The target is RWD domain-containing protein 1, an animal protein. Its binding site is a largely helical surface where hydrophobic side chains lie beside polar and acidic ones.

Target sequence: MTDYAEEQRNELEAIESIYPDSFTVLSDEPTSFTITVTSDAGENGETVETTLKFTYVEKYPDEPPLWEIHSQENLEDSDMEDILTLLQQQAEENLGMVMIFTLVTAVQEKLNEIVDVMKNRREEEKRRKEREAEEAEKVAFQGTVVTIENFLAWKAKFELEVAELRRKKQKEEEQAGKPKLTGRRTAED

The starting design is a 66-residue minibinder with two helices: SRRRRRRIFRQIRILMKAIKELFRELRAVEAASSSDDEDAEEEARRLRSRIEVIMQYAARLERMLQ

Predicted complex (target, then binder):
Amino acid sequence: MTDYAEEQRNELEAIESIYPDSFTVLSDEPTSFTITVTSDAGENGETVETTLKFTYVEKYPDEPPLWEIHSQENLEDSDMEDILTLLQQQAEENLGMVMIFTLVTAVQEKLNEIVDVMKNRREEEKRRKEREAEEAEKVAFQGTVVTIENFLAWKAKFELEVAELRRKKQKEEEQAGKPKLTGRRTAED
Amino acid sequence: SRRRRRRIFRQIRILMKAIKELFRELRAVEAASSSDDEDAEEEARRLRSRIEVIMQYAARLERMLQ
């Protein structure tokens, strides 16, 4: 049995916990809120930003939420159209599941791509030199004495699952004649 | 599908990074507080609550990979 109101309340609690500074409630009936998404900083500190407004409908998440671009900074009209298209595609792929986190993370990745395109020509020469050096990954979170045993246990289990998938992917690449360094890296594929 | 699973892995990693930063912030609040600092104690409770909510959400995403 689907309790749409309960799923919506649980999602809002999660979204507020994940994005406490960028999440703002606009209305309770209908439930509407904004999330401000800002790209990673580009060269010279340049960023792009959009504030997405979402409005729940009664049968969300079996139906998509309503969205609009509430405001934006440093984006062109074509970028905004790409974001709206991305939202439509992602929502259709995720019907039946609460999807705000998915929509926001998709937009975040899109904004980072937009920033990369804006600086692409300036950085082609510098990137070639920097790729030779290959940047090291930062160490993850350091341990703490607070009660985090459940988090650490869950994290260790998840990392084992990721390592298994990477080993499987690496095996496929070796069979295709594309050798890859061992999985010392923690970077995303 | 493979694309869906990659998206879920990426999302879980984002949540794990958020959780790690929240534990670091919680540790800083607890280390900086003196005894009977009620504002710091309330902030610590809020941080623990956020961690729990995010962990529950991430666990739900992990179950979708099975």

All structures here, and all gains and losses in binding, come from computation and have not been checked by experiment.

In the starting model, binder helix 1 lies against target Phe101, Thr102 and Thr105, while helix 2 covers target Ala14, Ser17 and Ile18. Both also meet a C-terminal stretch of the target around Phe151 and Trp154. Each variant is made from, and compared with, the best design so far, called the reference.

The first variant combines R5A, M16L, R27T and I54N. Binder Arg5 and Arg27 only graze the target, Met16 rests on target Trp154, Lys155 and Phe158, and binder Ile54 covers target Ser17 and Ile18. The variant ranks far worse. It has no reliable pose, so the cause is uncertain, though a polar amide may be a poor partner for target Ile18.

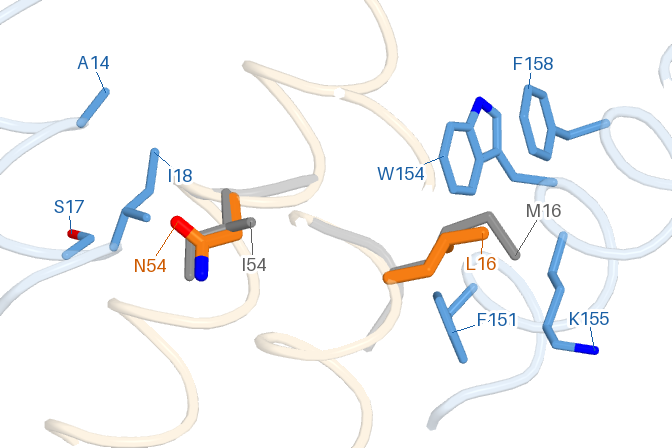
I54N and M16L, laid onto the reference pose near target Ile18 and Trp154, with old side chains gray, new ones orange and target residues blue. In every panel, a dashed line is a polar contact in that particular model; the text goes by what most predictions agree on, which may be fewer bonds.

The changes R10Y, Q11Y, I14F and L15M all fall in helix 1. Binder Arg10 is peripheral, but Gln11, Ile14 and Leu15 surround target Phe101, and the glutamine hydrogen-bonds to target Thr102 and Thr105. Predicted affinity falls sharply. The binder cannot be placed with confidence, perhaps because the added rings crowd target Phe101.

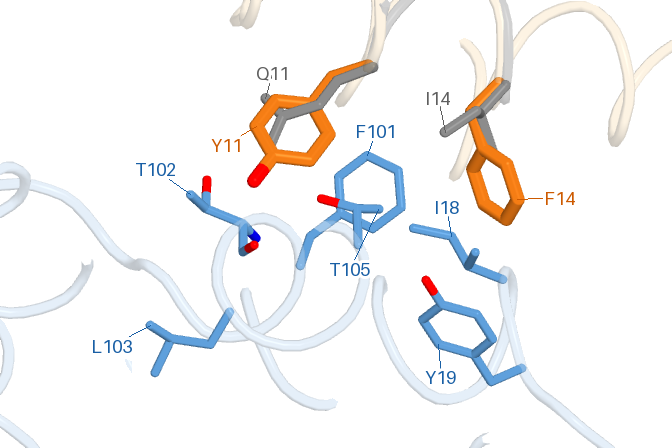
Q11Y and I14F, laid onto the reference pose beside target Phe101, Thr102 and Thr105.

Next come I14L, R46Y and M64H. Binder Ile14 touches target Phe101 and Thr105; in helix 2, Arg46 has no steady partner and Met64 lies on target Met97. This variant ranks far better and becomes the reference. The leucine and histidine keep their predecessors' partners, and the tyrosine brushes target Pro20. The pose shifts, bringing binder Ile8 onto target Met97 and costing binder Gln11 its bond to target Thr102. Better overall seating may explain the gain, but no single change can be credited.

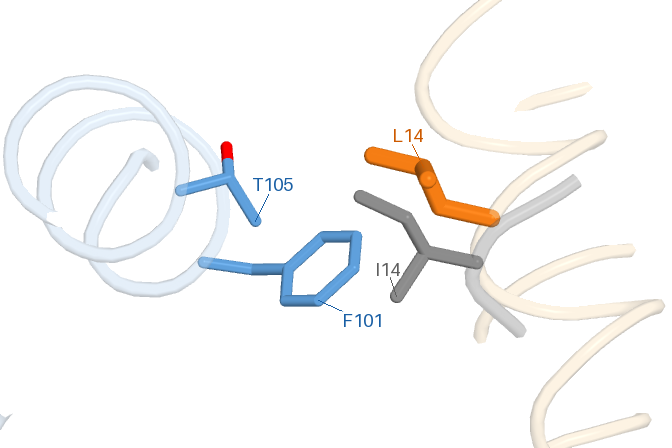
I14L beside target Phe101 and Thr105.

R6E, L61A and H64F alter a binder arginine without steady contacts, a leucine that skims target Met97, and the histidine resting on that methionine. The result is a much poorer predicted binder. Binder Phe64 still meets target Met97, Glu6 and Ala61 have no steady partners, and binder Tyr57 gains target Glu11 and Val98. These contacts do not explain so large a loss.

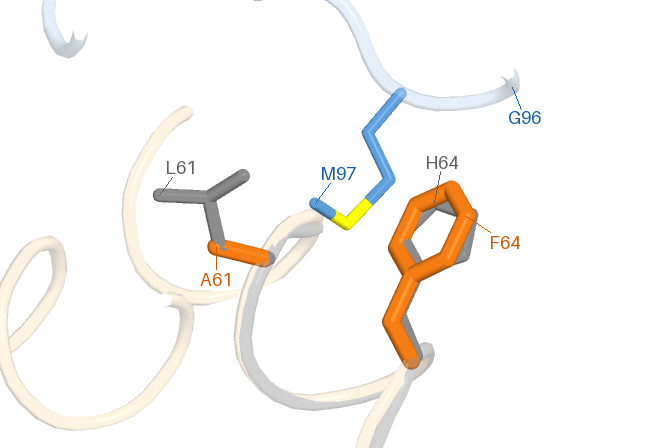
H64F and L61A near target Gly96 and Met97, with the old binder laid onto the new pose.

Another variant joins R6E to R7V and R50Q. Binder Arg7 forms a salt bridge and a backbone hydrogen bond with target Glu93. Binder Arg50 bonds to the backbone of target Ser17 and lies against Ser17 and Pro20. The variant is far inferior by the score, and no dependable pose emerges. Removing polar anchors from both helices is a plausible cause.

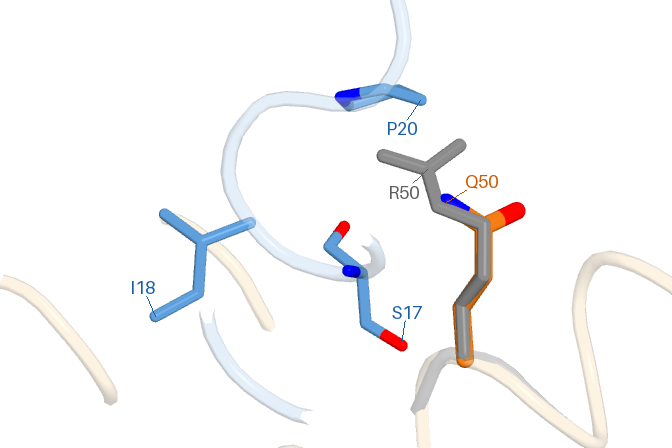
R50Q, laid onto the reference pose near target Ser17 and Pro20.

Of the binder residues changed by R6T, R13V and L14K, only Leu14 has steady contacts, with target Phe101 and Thr105. This design is expected to be a weaker binder. In a shifted pose, the lysine keeps both partners and adds a salt bridge to target Glu109. An exposed ion pair may not repay the cost of putting a charge at a hydrophobic contact, although the lost arginines could also matter.

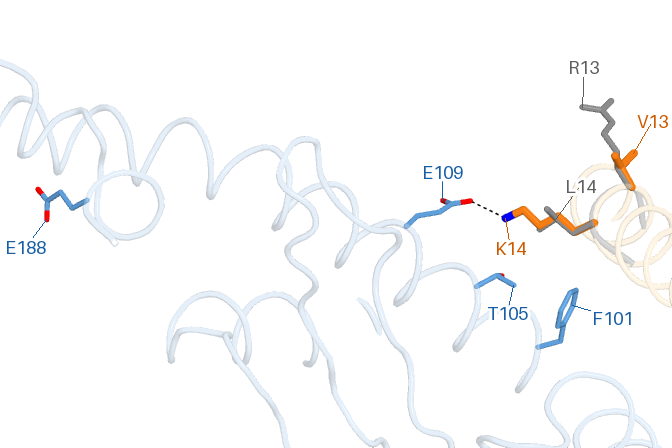
L14K and R13V with target Phe101, Thr105 and Glu109.

R4M, Q11N, A18L and R60Y span both helices. Binder Arg4 touches target Met97, and binder Gln11 lies on target Phe101 and Thr102 while bonding to Thr105. Binder Ala18 has no steady partner, and Arg60 just reaches target Asn10. Predicted affinity rises, and all four changes enter the reference.

As the pose shifts, the asparagine stays on target Phe101 and bonds to both threonines, and the leucine reaches target Ile18. The tyrosine covers target Met97 and Val98 and bonds to the valine's backbone, while binder Met4 makes only glancing contact. Added hydrophobic packing and hydrogen bonding could both contribute.

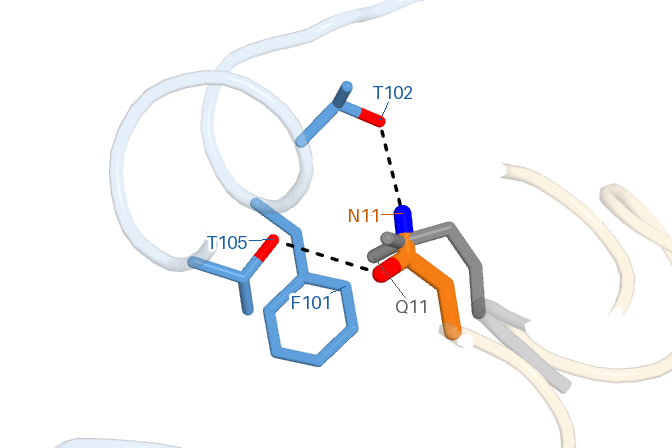
Q11N beside target Phe101, Thr102 and Thr105.

The next changes are R7Q, I19V and Y60R. Binder Arg7 now bonds to target Gln90 and leans on Thr102, binder Ile19 has no steady contact, and Tyr60 covers target Met97 and Val98. The variant ranks about the same, so the reference stays. The glutamine touches target Thr102, and the new arginine meets target Asn10. Binder Asn11 and Leu14 lose target Thr105, and binder Arg10 stops packing against target Glu109. Neither these contacts nor the tyrosine appears essential.

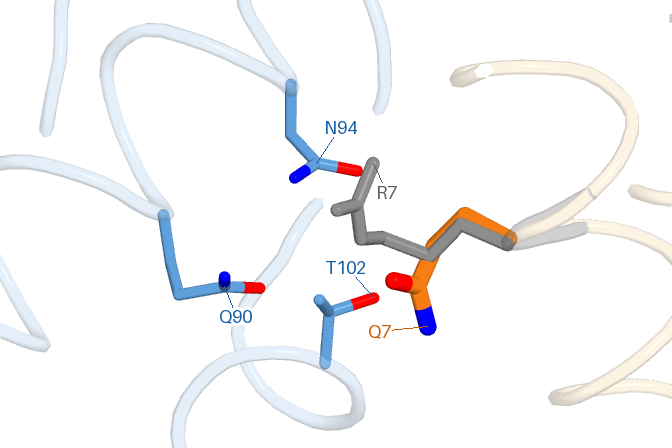
R7Q near target Gln90, Asn94 and Thr102, with the old binder laid onto the new pose.

Consider R3V, L15F, V53I and I54K. Binder Arg3 pairs with target Glu93, and Leu15 touches target Ile18 and Phe101. Binder Val53 and Ile54 together cover target Glu13, Ala14, Ser17 and Ile18. Predicted affinity falls steeply, and the model finds no convincing pose. Burying a lysine's charge against target Ile18 is one likely penalty.

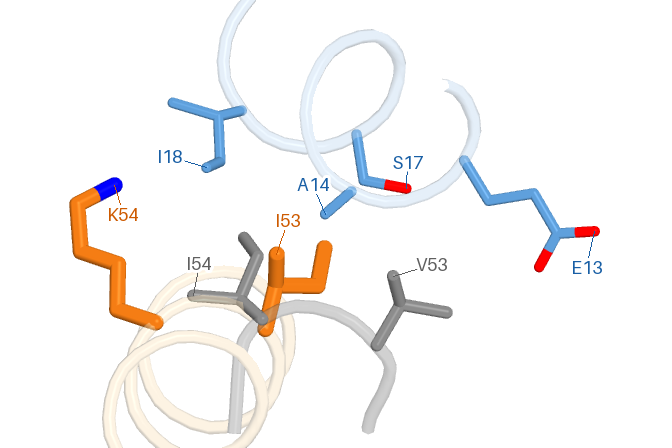
V53I and I54K with target Glu13, Ala14, Ser17 and Ile18.

R7L, N11A, Y60F and H64T replace the binder side chains that bond to target Gln90, Thr102, Thr105 and Val98, along with the histidine on target Met97. The variant ranks far worse. The new residues still touch target Glu93, Phe101 or Met97 in a shifted pose, but those hydrogen bonds are gone. Packing alone seems unable to make up for their combined loss.

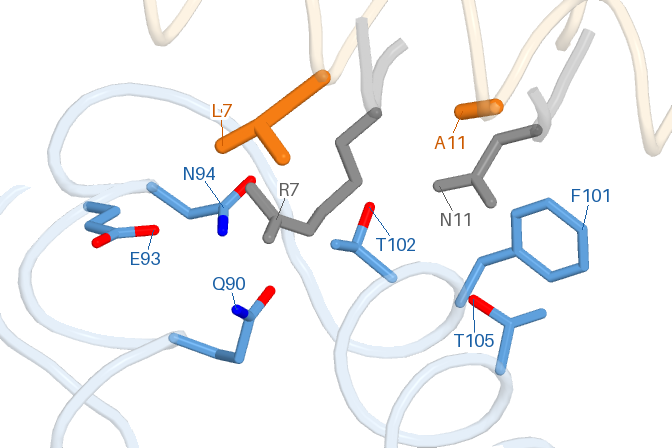
R7L and N11A near target Gln90, Glu93, Phe101 and Thr102.

With R7Q, N11D, L15F and H64D, binder positions 7, 11 and 64 change again, together with the leucine on target Ile18 and Phe101. A much weaker binder is expected. Binder Asp11 bonds to target Thr102 but not Thr105, binder Phe15 and Asp64 keep the old partners, and binder Tyr57 leaves target Ile18 for Val98 as the pose moves. Carboxylates are costly to strip of water, which may make them unsuitable beside target Phe101 and Met97.

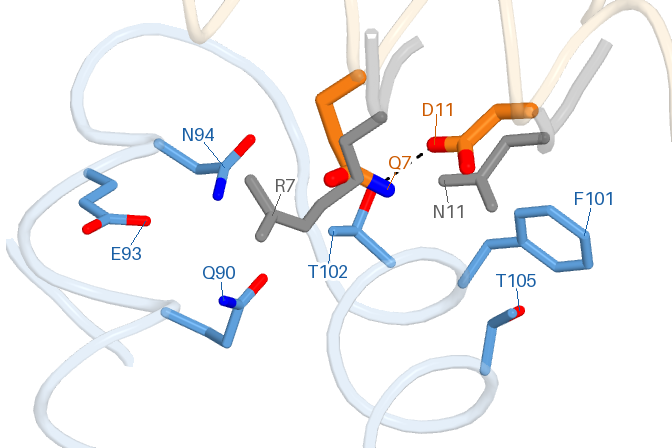
R7Q and N11D near target Gln90, Phe101, Thr102 and Thr105.

R3G, R50F and Y57M replace the arginines that hold target Glu93 and Ser17, and a tyrosine spanning target Ala14, Ile18 and Phe101. By the score, this design is far inferior. The glycine has no steady contact, the phenylalanine touches target Ser17 without bonding to it, and the methionine lies on target Glu11, Ala14 and Val98. Both the missing polar links and the lost aromatic cover probably count.

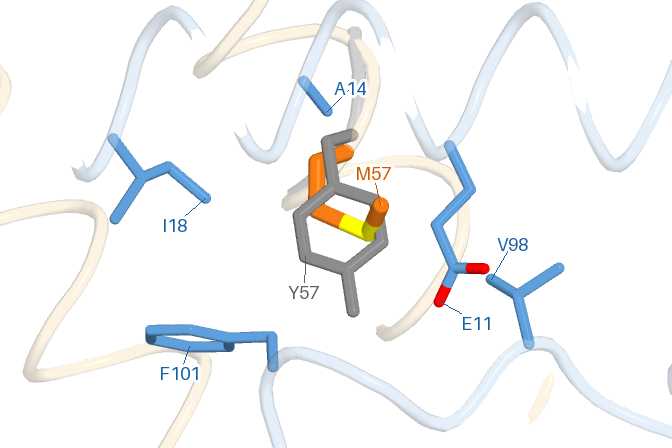
Y57M among target Ala14, Ile18, Val98 and Phe101.

In N11H, L18Y and R50M, the outgoing asparagine bonds to target Thr102 and Thr105, the leucine touches target Ile18, and the arginine bonds to target Ser17. The outcome is a far poorer predicted binder. Each replacement still packs in the same area, but none forms a hydrogen bond to the target. This again suggests that filling the space is not enough.

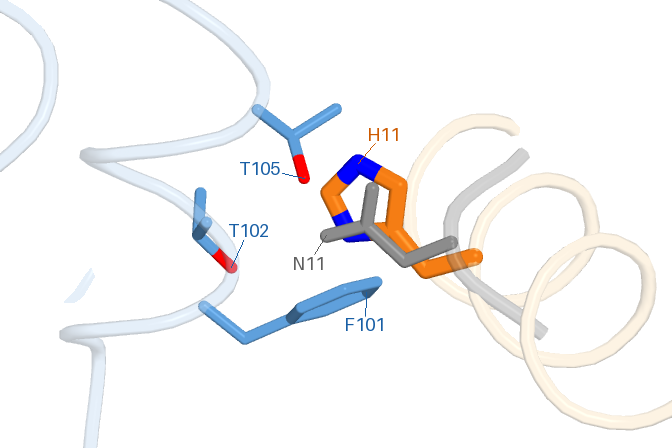
N11H beside target Phe101, Thr102 and Thr105.

R3V, R50K, I54F and Y60F affect the salt bridge to target Glu93, the packing at target Ile18, and the backbone bonds to target Ser17 and Val98. The variant ranks far worse and yields no trustworthy pose. Lysine may not reproduce arginine's bonding geometry, and phenylalanine may be too bulky at binder position 54, while at 60 it lacks tyrosine's hydroxyl.

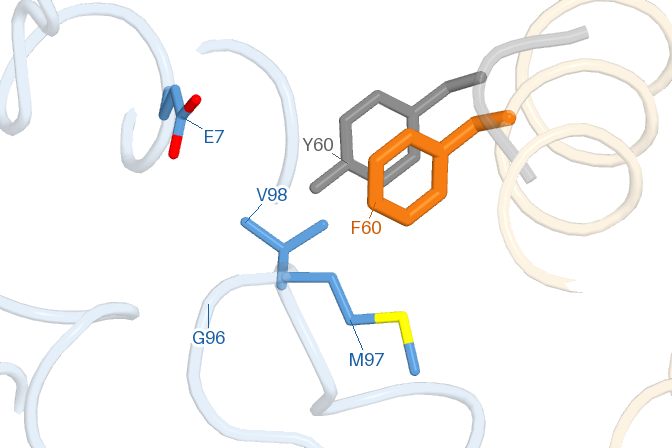
Y60F near target Gly96, Met97 and Val98.

The set M4R, R7Q, N11Q and Y60R restores three starting residues and replaces the arginine on target Gln90. Binder Met4 is only loosely engaged, whereas Asn11 bonds to the target threonines and Tyr60 to target Val98. Predicted affinity is essentially unchanged, and the reference is kept. Binder Arg4 bonds to the backbone of target Leu95, binder Gln7 to target Gln90 and Asn94, and binder Gln11 to target Thr105. These bonds may offset those lost. The retained binder Leu18 may also underlie the earlier gain, but R7Q prevents a clean test.

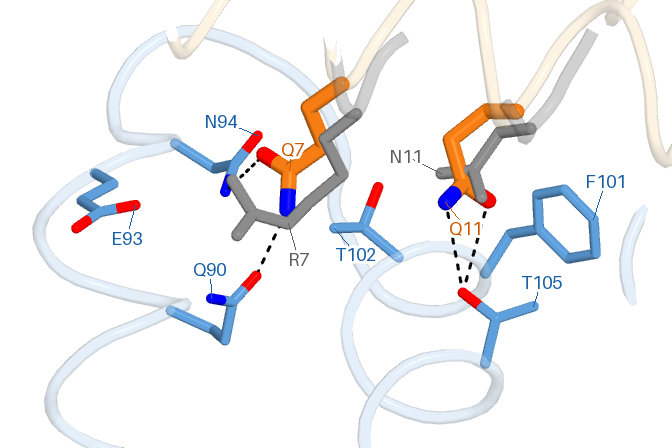
R7Q and N11Q with target Gln90, Asn94, Thr102 and Thr105.

R3K, M4H, L15M and R50H exchange the arginines on target Glu93 and Ser17, the loosely engaged methionine, and the leucine on target Ile18 and Phe101. This variant ranks worse. Binder His4 meets target Met97 and binder Met15 keeps the leucine's partners, but Lys3 hardly reaches target Glu93 and His50 makes no bond to target Ser17. The shorter side chains probably cannot match arginine's reach.

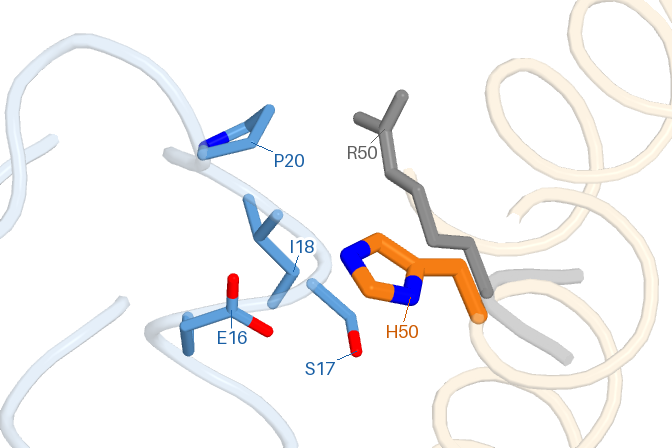
R50H near target Ser17 and Pro20.

N11T, L15R, I54V and Y57E involve the binder asparagine that bonds to the target threonines and three binder residues resting on target Ile18. Two of these, Leu15 and Tyr57, also touch target Phe101. Predicted affinity drops greatly, and the pose is too uncertain to show new contacts. Placing two charged side chains against this hydrophobic patch is a likely cause.

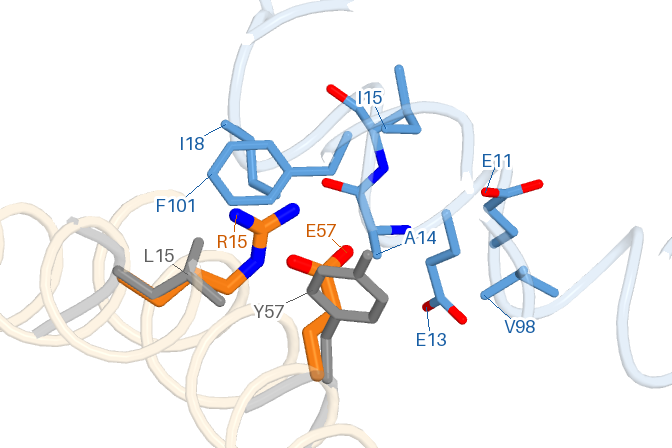
Y57E and L15R, laid onto the reference pose near target Ala14, Ile18 and Phe101.

L14I, K20R and H64Y change the leucine on target Phe101 and Thr105, a binder lysine without steady contacts, and the histidine on target Met97. The variant is about level by the score and is not adopted. The isoleucine retains only target Phe101, the arginine stays free, and the tyrosine keeps target Met97 while bonding to the backbone of Gly96. The gained and lost contacts may cancel.

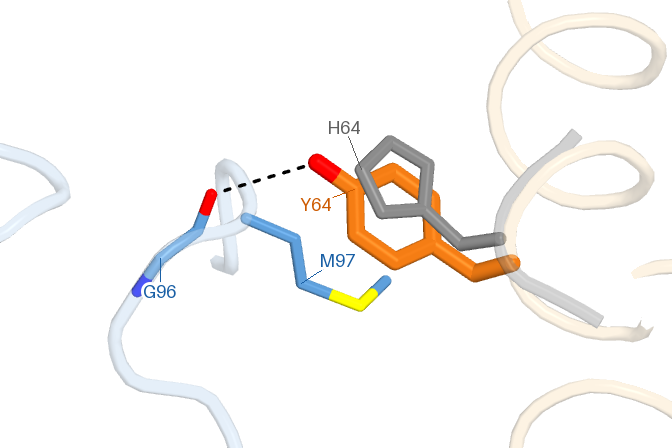
H64Y beside target Gly96 and Met97.

The best design is therefore the reference carrying I14L, R46Y and M64H together with R4M, Q11N, A18L and R60Y. It ranks far better than the start, and its interface, which no longer includes the target's C-terminal stretch, is predicted with confidence.

Final sequence: SRRMRRRIFRNIRLLMKLIKELFRELRAVEAASSSDDEDAEEEARYLRSRIEVIMQYAAYLERHLQ

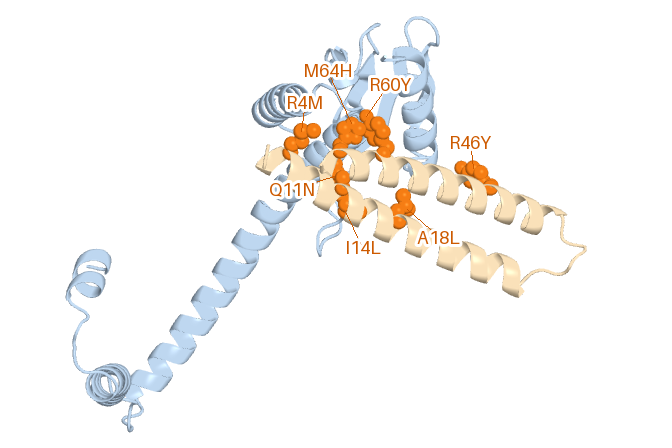
The whole final complex, with the target pale blue, the binder pale orange and the side chains that differ from the start as orange spheres.

Because every variant bundles several changes, the preferences at single positions are inferences. The predictions favor a binder that covers target Ala14, Ile18 and Phe101 with aliphatic side chains at binder positions 14, 15, 18, 53 and 54 and a tyrosine at 57. Around this core they favor an amide at binder position 11 for the target threonines, and arginines at 3 and 50 for target Glu93 and the backbone of Ser17. The binder's edges allow more choice: arginine or glutamine at 7, tyrosine or arginine at 60, and histidine or tyrosine at 64. The predictions argue against charges or added aromatic bulk in the core, and against trading the surrounding hydrogen bonds for packing alone.